Nanobody substitutions against a bacteriophage CI repressor N-terminal domain-containing protein

The target was a bacteriophage CI repressor N-terminal domain-containing protein from Alphaproteobacteria, possibly just one domain of it: MVKRDISASNSSSTIVTIDDLAAHFGVSRSTVKNWYHRDGVIRPCIAIGNVVRFDLAECEQRLLARSRKSHKSAE

The starting nanobody, numbered sequentially like the target, was: QVQLQESGGGLVQPGGSLRLSCAASGSIISKYNNGWYRQDPGKGRELVALINSGGSIYYAGSVKGRFTISRDNAKNTVYLEMSSLKPEDTAVYYCNAYRFSDGGGLNVFWGQGTQVTVSS

In silico complex, binder last:
């Protein structure tokens, strides 16, 4: 379905929903909600009422940075 | 366990091209999200390009239109084709492979890096 990259409607490159993050990272919605609400490791770039959106690249970077301390790369 | 080895870095003139390779062993690379990152000394790693396990692609704004990420499943290798290179693209380039478990735990493997230098 995607011809190239997924584009956001704003100047941000990729603005996504909780469902989109879950699909992208291969986790449940509950896991994404825990990252947002319980852990505070990701944060939305848009949060107006029930509308919550995230920057995909920011979320990816935050998730990898947090895990760096608790998980060493295998080489 | 996944082992990753970058190659293809080097010295190139501004406007030149390079193709970086990230060869994986120990597992099928397409089961993972794969990214290319770059790092200047004293700075954090910057995401350059990402291809997730489903094949969706992201590029940083600074490289969009000049760099292309791709994955060759038969060779178990991820590539970064870089064109129209600029001095500011000078950095150590790293590839990774990562996957989240159902509980949100992260499994990540990094390569050792390959130097790209763009200088006249």

All structures and outcomes here were computed predictions, not laboratory measurements.

Round 1 made D102H and L106W in the nanobody's CDR3, and the variant was predicted to bind worse than the parent sequence, the best design so far. D102 had hydrogen-bonded through its backbone to the target's T31, while L106 lay against the target's L64 and S67. The variant could not be placed reliably, so any crowding by the larger rings remained a guess.

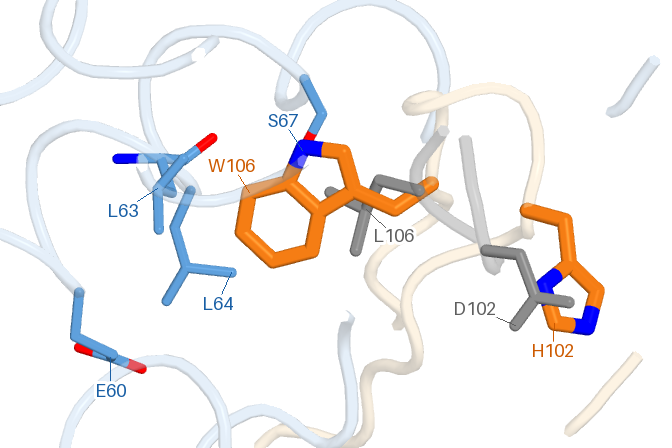
L106W and D102H with target E60, L63, L64 and S67, showing old side chains in gray, new ones in orange and target residues in blue. These views use one predicted model apiece and draw its polar contacts as dashes; the text follows the consensus of the predictions, so the two can differ.

Round 2 combined N52T in CDR2 with Y98W in CDR3 and was expected to give a much weaker binder. N52 had hydrogen-bonded to the target's H24. Y98 had rested on target F25, E60 and L64 and hydrogen-bonded to E60. No dependable complex emerged. Threonine's shorter reach or tryptophan's bulk and missing hydroxyl could have been responsible.

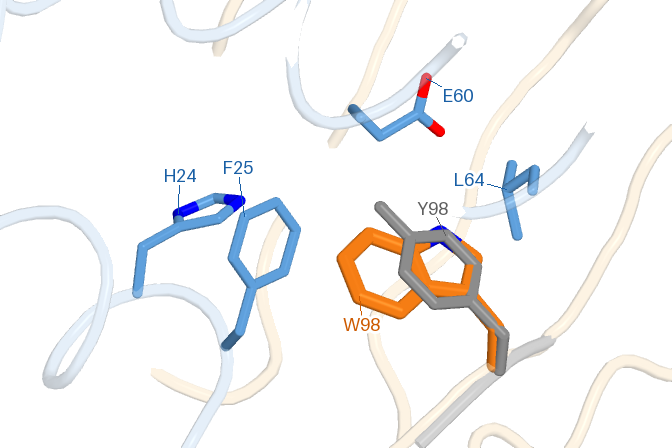
Y98W, overlaid on the parent pose, with target H24, F25, E60 and L64.

In round 3, N33F in CDR1, I57L in CDR2 and Y98L were together predicted to weaken binding greatly. N33 had only grazed target H24 and F25, and I57 had no consistent contact. The new binding mode was uncertain, but Y98L was the natural suspect, since leucine has neither the ring nor a hydroxyl for the target's E60.

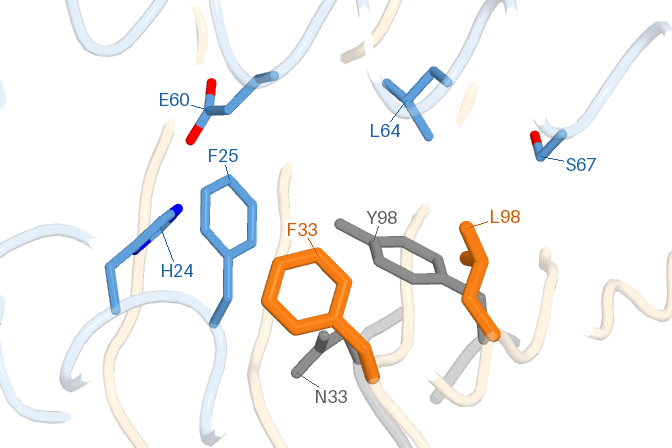
Y98L and N33F with target H24, F25, E60, L64 and S67.

Round 4 paired L50Y in CDR2 with V108I in CDR3, a combination computed to be unfavorable. L50 had leaned on the target's H24, and V108 had brushed its L64 and H71. Both side chains grew, but without a trustworthy pose neither could be singled out.

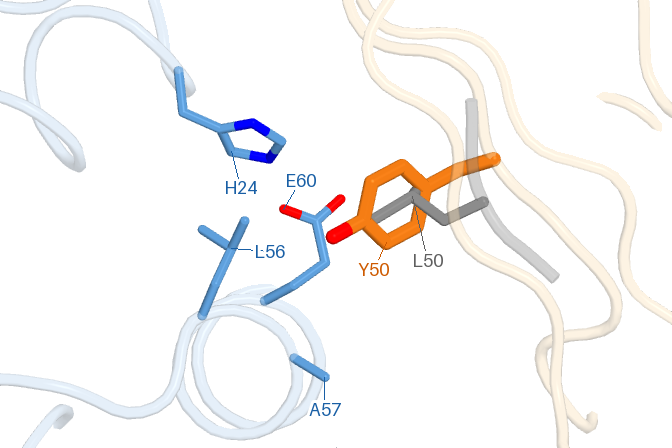
L50Y with target H24, L56, A57 and E60.

The round 5 variant, with L50R and Y58P in CDR2, was predicted to bind worse. Y58 had covered the target's A57. Proline removed that ring and may have strained the backbone. Arginine at 50 could in principle have paired with the target's E60, but the placement was too uncertain to show it.

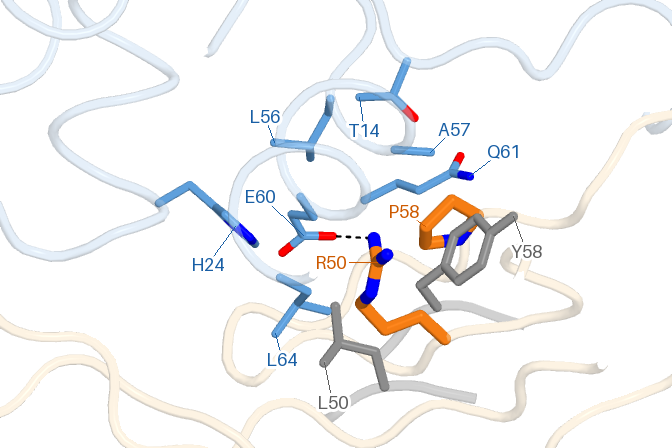
L50R and Y58P with target T14, H24, L56, A57, E60, Q61 and L64.

Round 6 tried L50F with F109Y in CDR3, and predicted binding was essentially unchanged. F50 kept leucine's contact with the target's H24 and also reached its L56 and E60, while position 109 stayed off the interface. A ring evidently fitted at 50, yet the extra contact brought no clear gain. The parent sequence was kept.

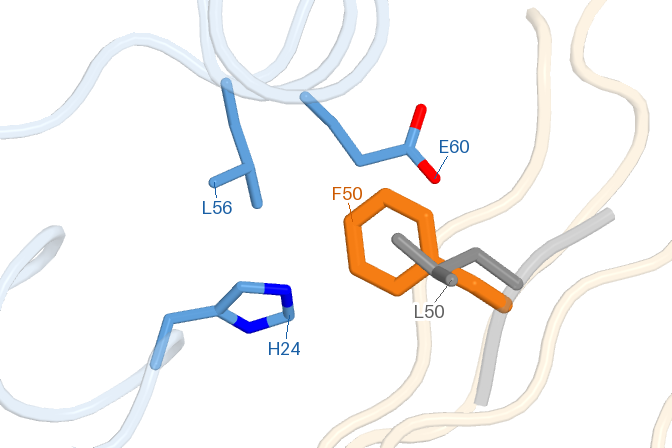
L50F with target H24, L56 and E60.

With N52V and L106I, round 7 was expected to yield a weaker binder. Valine could not reproduce the N52 side chain's hydrogen bonding at the target's H24, and isoleucine changed the shape presented to target L64 and S67. The complex was poorly defined, leaving either explanation open.

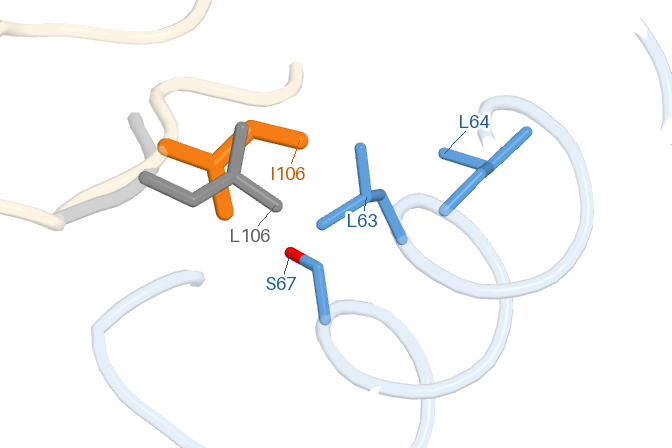
L106I with target L63, L64 and S67.

Round 8 introduced F100S and F109H in CDR3, which were predicted to weaken binding. F100 had sat among the target's hydrophobic F25, V27, W35 and L63, whereas F109 had no lasting contact. No reliable structure resulted, but a small polar serine would probably have left that patch uncovered.

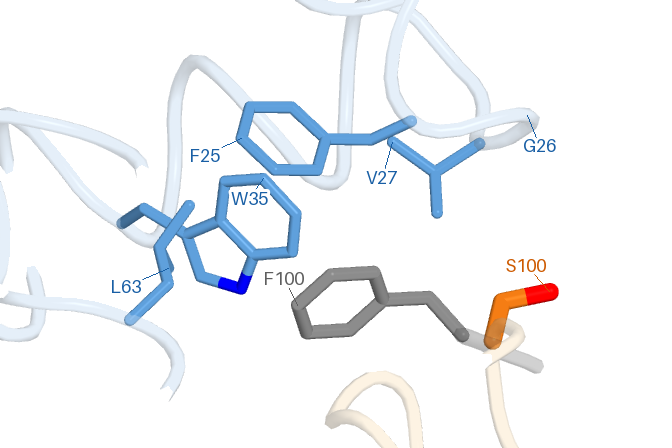
F100S with target F25, G26, V27, W35 and L63.

Y98G and D102E, in round 9, were computed to be highly unfavorable. Glycine removed the whole side chain that had spanned target F25, E60 and L64. Glutamate kept the charge at 102, where the bond to the target's T31 had come from the backbone. Y98G therefore seemed the likelier cause, though the variant's pose was unresolved.

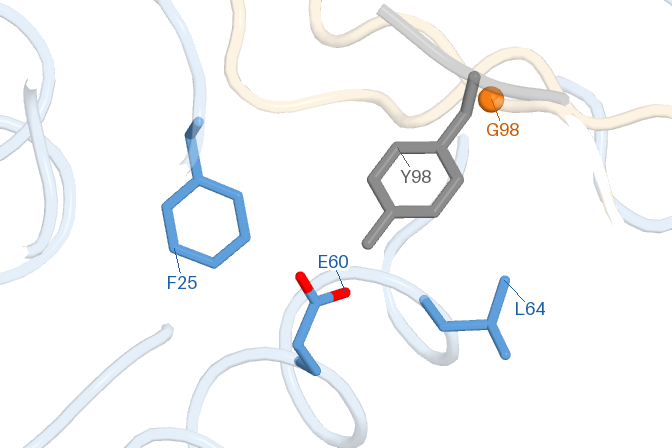
Y98G with target F25, E60 and L64.

Round 10 made Y98F and G103L in CDR3, and the result was predicted to bind much worse. Phenylalanine kept the ring but lacked the hydroxyl for the target's E60. G103 had only skimmed the target's T31, but leucine there may have restricted the loop. With no dependable pose, the result suggested a role for the hydroxyl without proving it.

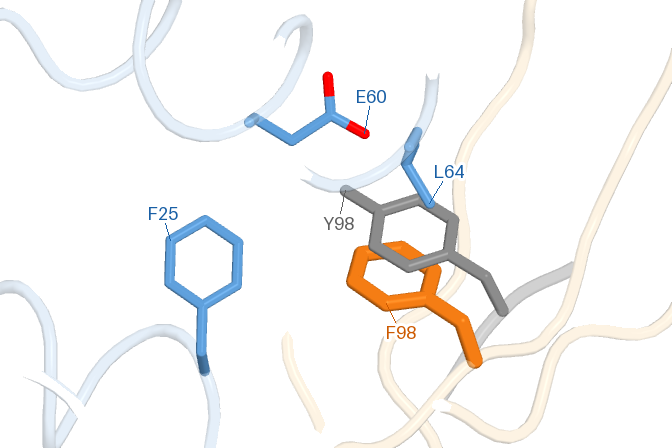
Y98F with target F25, E60 and L64.

In round 11, Y98R with D102Y was expected to make a weaker binder. Arginine offered a charge complementary to the target's E60 but gave up the ring that had lain on its F25 and L64, while tyrosine added bulk near its T31. The prediction settled on no clear arrangement, so it gave no evidence of a compensating salt bridge.

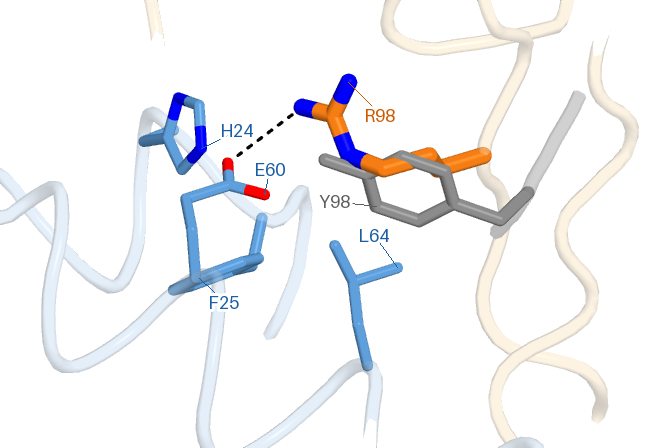
Y98R with target H24, F25, E60 and L64.

Round 12 brought together L50N, L106R and V108L, which were predicted to strengthen binding greatly. N50 traded leucine's contact with the target's H24 for a hydrogen bond to its E60. R106 stayed against target S67 but left L64, which L108 now met more fully than valine had.

The nanobody also shifted. N33 gained a hydrogen bond to the backbone of the target's H24, and F100 lost touch with the target's V27. D102 settled against target S28 and bonded to T31 through its side chain instead of its backbone. A polar partner for E60 and better coverage of L64 plausibly helped, but no single substitution could be credited. This variant became the parent sequence.

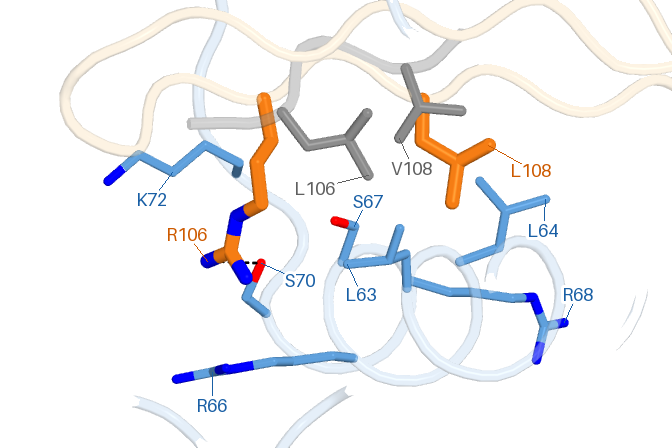
L106R and V108L with target L63, L64, R66, S67, R68, S70 and K72.

Round 13 added N33L and G103A, and the design was predicted to bind better. L33 gave up the hydrogen bond to the backbone of the target's H24 and instead nestled against H24 and F25, rings that suit a nonpolar neighbor. A103, like the glycine before it, made no regular contact. The pose moved again, with N50 bonding to target H24 and Y58 reaching target L56. The gain could have come from that packing or from a stiffer CDR3, and both substitutions were carried forward.

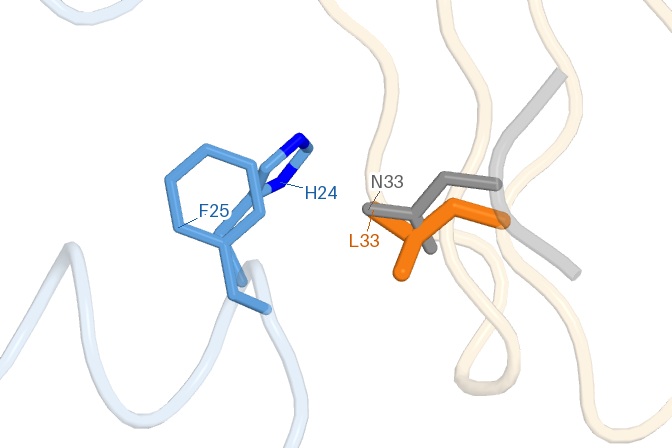
N33L with target H24 and F25.

Round 14 tested S56Q in CDR2 with Y98R and F100V, a set computed to be strongly unfavorable. S56 had been at the fringe of the target's H24. The other substitutions removed the rings that had covered target F25, W35, E60, L63 and L64. That loss was the probable cause, although the variant could not be positioned with confidence.

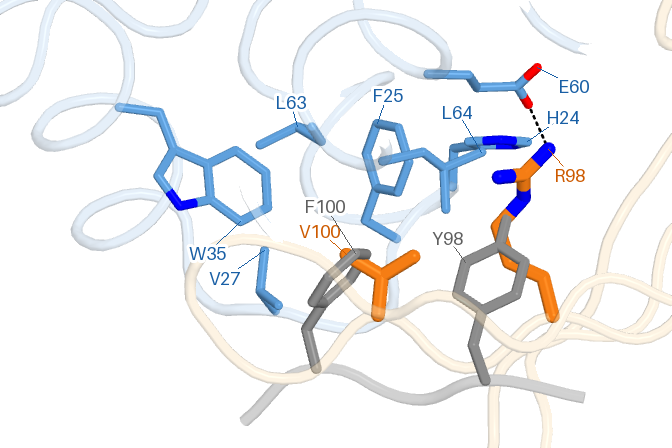
F100V and Y98R with target H24, F25, V27, W35, E60, L63 and L64.

S101R and L108S, both in CDR3, made up round 15 and were expected to give a far weaker binder. S101 had scarcely reached the target's V27, while L108 had rested on its L64. The new interface was indeterminate. Serine probably left L64 exposed, though the long, charged arginine may also have interfered.

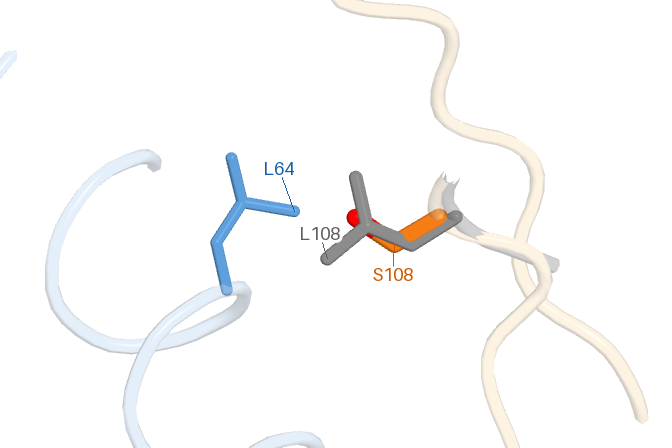
L108S, overlaid on the parent pose, with target L64.

Round 16 combined S53P in CDR2 with S101Y, and these were predicted to strengthen binding. Y101 lay against H71 in the target's C-terminal loop, where serine had only grazed the target's V27. Position 53 remained out of contact, but the pose shifted and S56 gained a hydrogen bond to the target's H24. The new ring contact and a more rigid CDR2 were both plausible contributors. The pair entered the parent sequence.

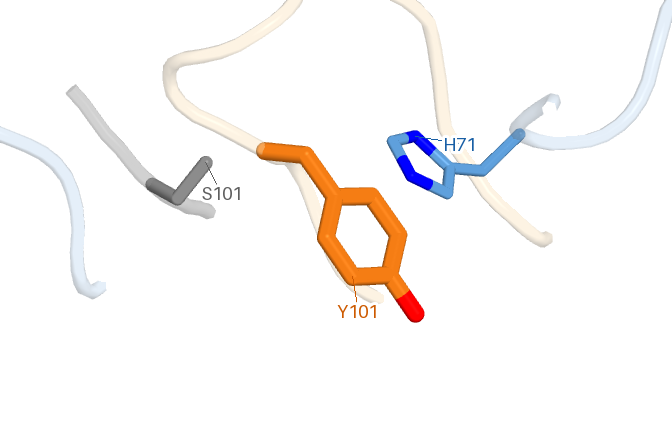
S101Y with target H71.

In round 17, the variant carrying Y58S, F100I and D102S was predicted to bind much worse. Y58 had covered target T14, L56 and A57, and F100 had met target F25, W35, L63 and L64. D102 had lain against target V27 and S28, hydrogen-bonding to S28 and T31. No credible pose was obtained. All three side chains shrank, and any of them could have cost important contacts.

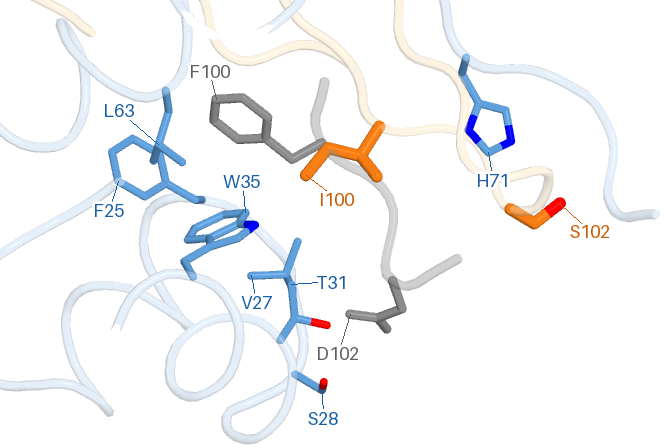
F100I and D102S, overlaid on the parent pose, with target F25, V27, S28, T31, W35, L63 and H71.

The best design came from round 16 and carried N33L, L50N, S53P, S101Y, G103A, L106R and V108L. It had a confidently modelled interface and was predicted to bind much better than the starting nanobody.

Its sequence was: QVQLQESGGGLVQPGGSLRLSCAASGSIISKYLNGWYRQDPGKGRELVANINPGGSIYYAGSVKGRFTISRDNAKNTVYLEMSSLKPEDTAVYYCNAYRFYDAGGRNLFWGQGTQVTVSS

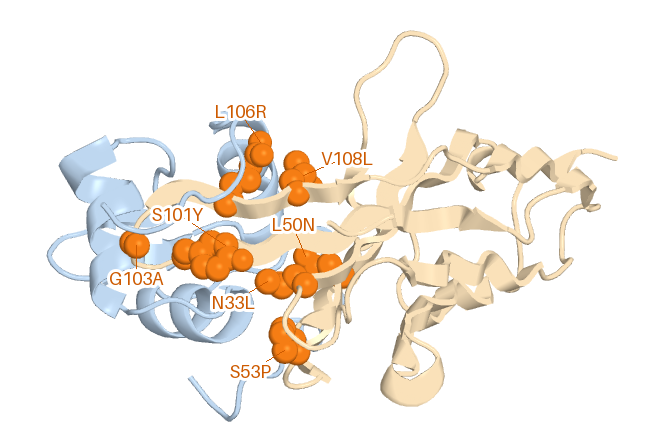
The whole final complex, with the target in pale blue, the binder in pale orange and side chains that differ from the start as orange spheres.

Overall, the predictions favored aromatic coverage of the target's F25, W35, L63 and L64 by the nanobody's Y98 and F100, with leucines at 33 and 108 alongside. The target's E60 took hydrogen bonds from Y98 and framework Y37. Its H24 was served by small polar side chains at nanobody positions 50, 52 and 56. Nanobody Y58 and framework L47 lay over the target's A57, and framework K64 reached the target's S7 and A8.

In CDR3, the predictions also favored aspartate at 102, bonding to target S28 and T31, and tyrosine at 101 against target H71. The backbone of H71 bonded to nanobody R106 and N107, and R106 also bonded to the backbone of target L64.

The predictions argued most consistently against replacing Y98 or F100, since every variant that did so was expected to be a weaker binder. Replacing N52, Y58 or D102, or putting serine at 108, also accompanied predicted losses, and a ring at 50 showed no benefit. Because substitutions always came in groups, these preferences remained inferences. The modelled gains all came from keeping Y98 and F100 and adjusting the residues around them.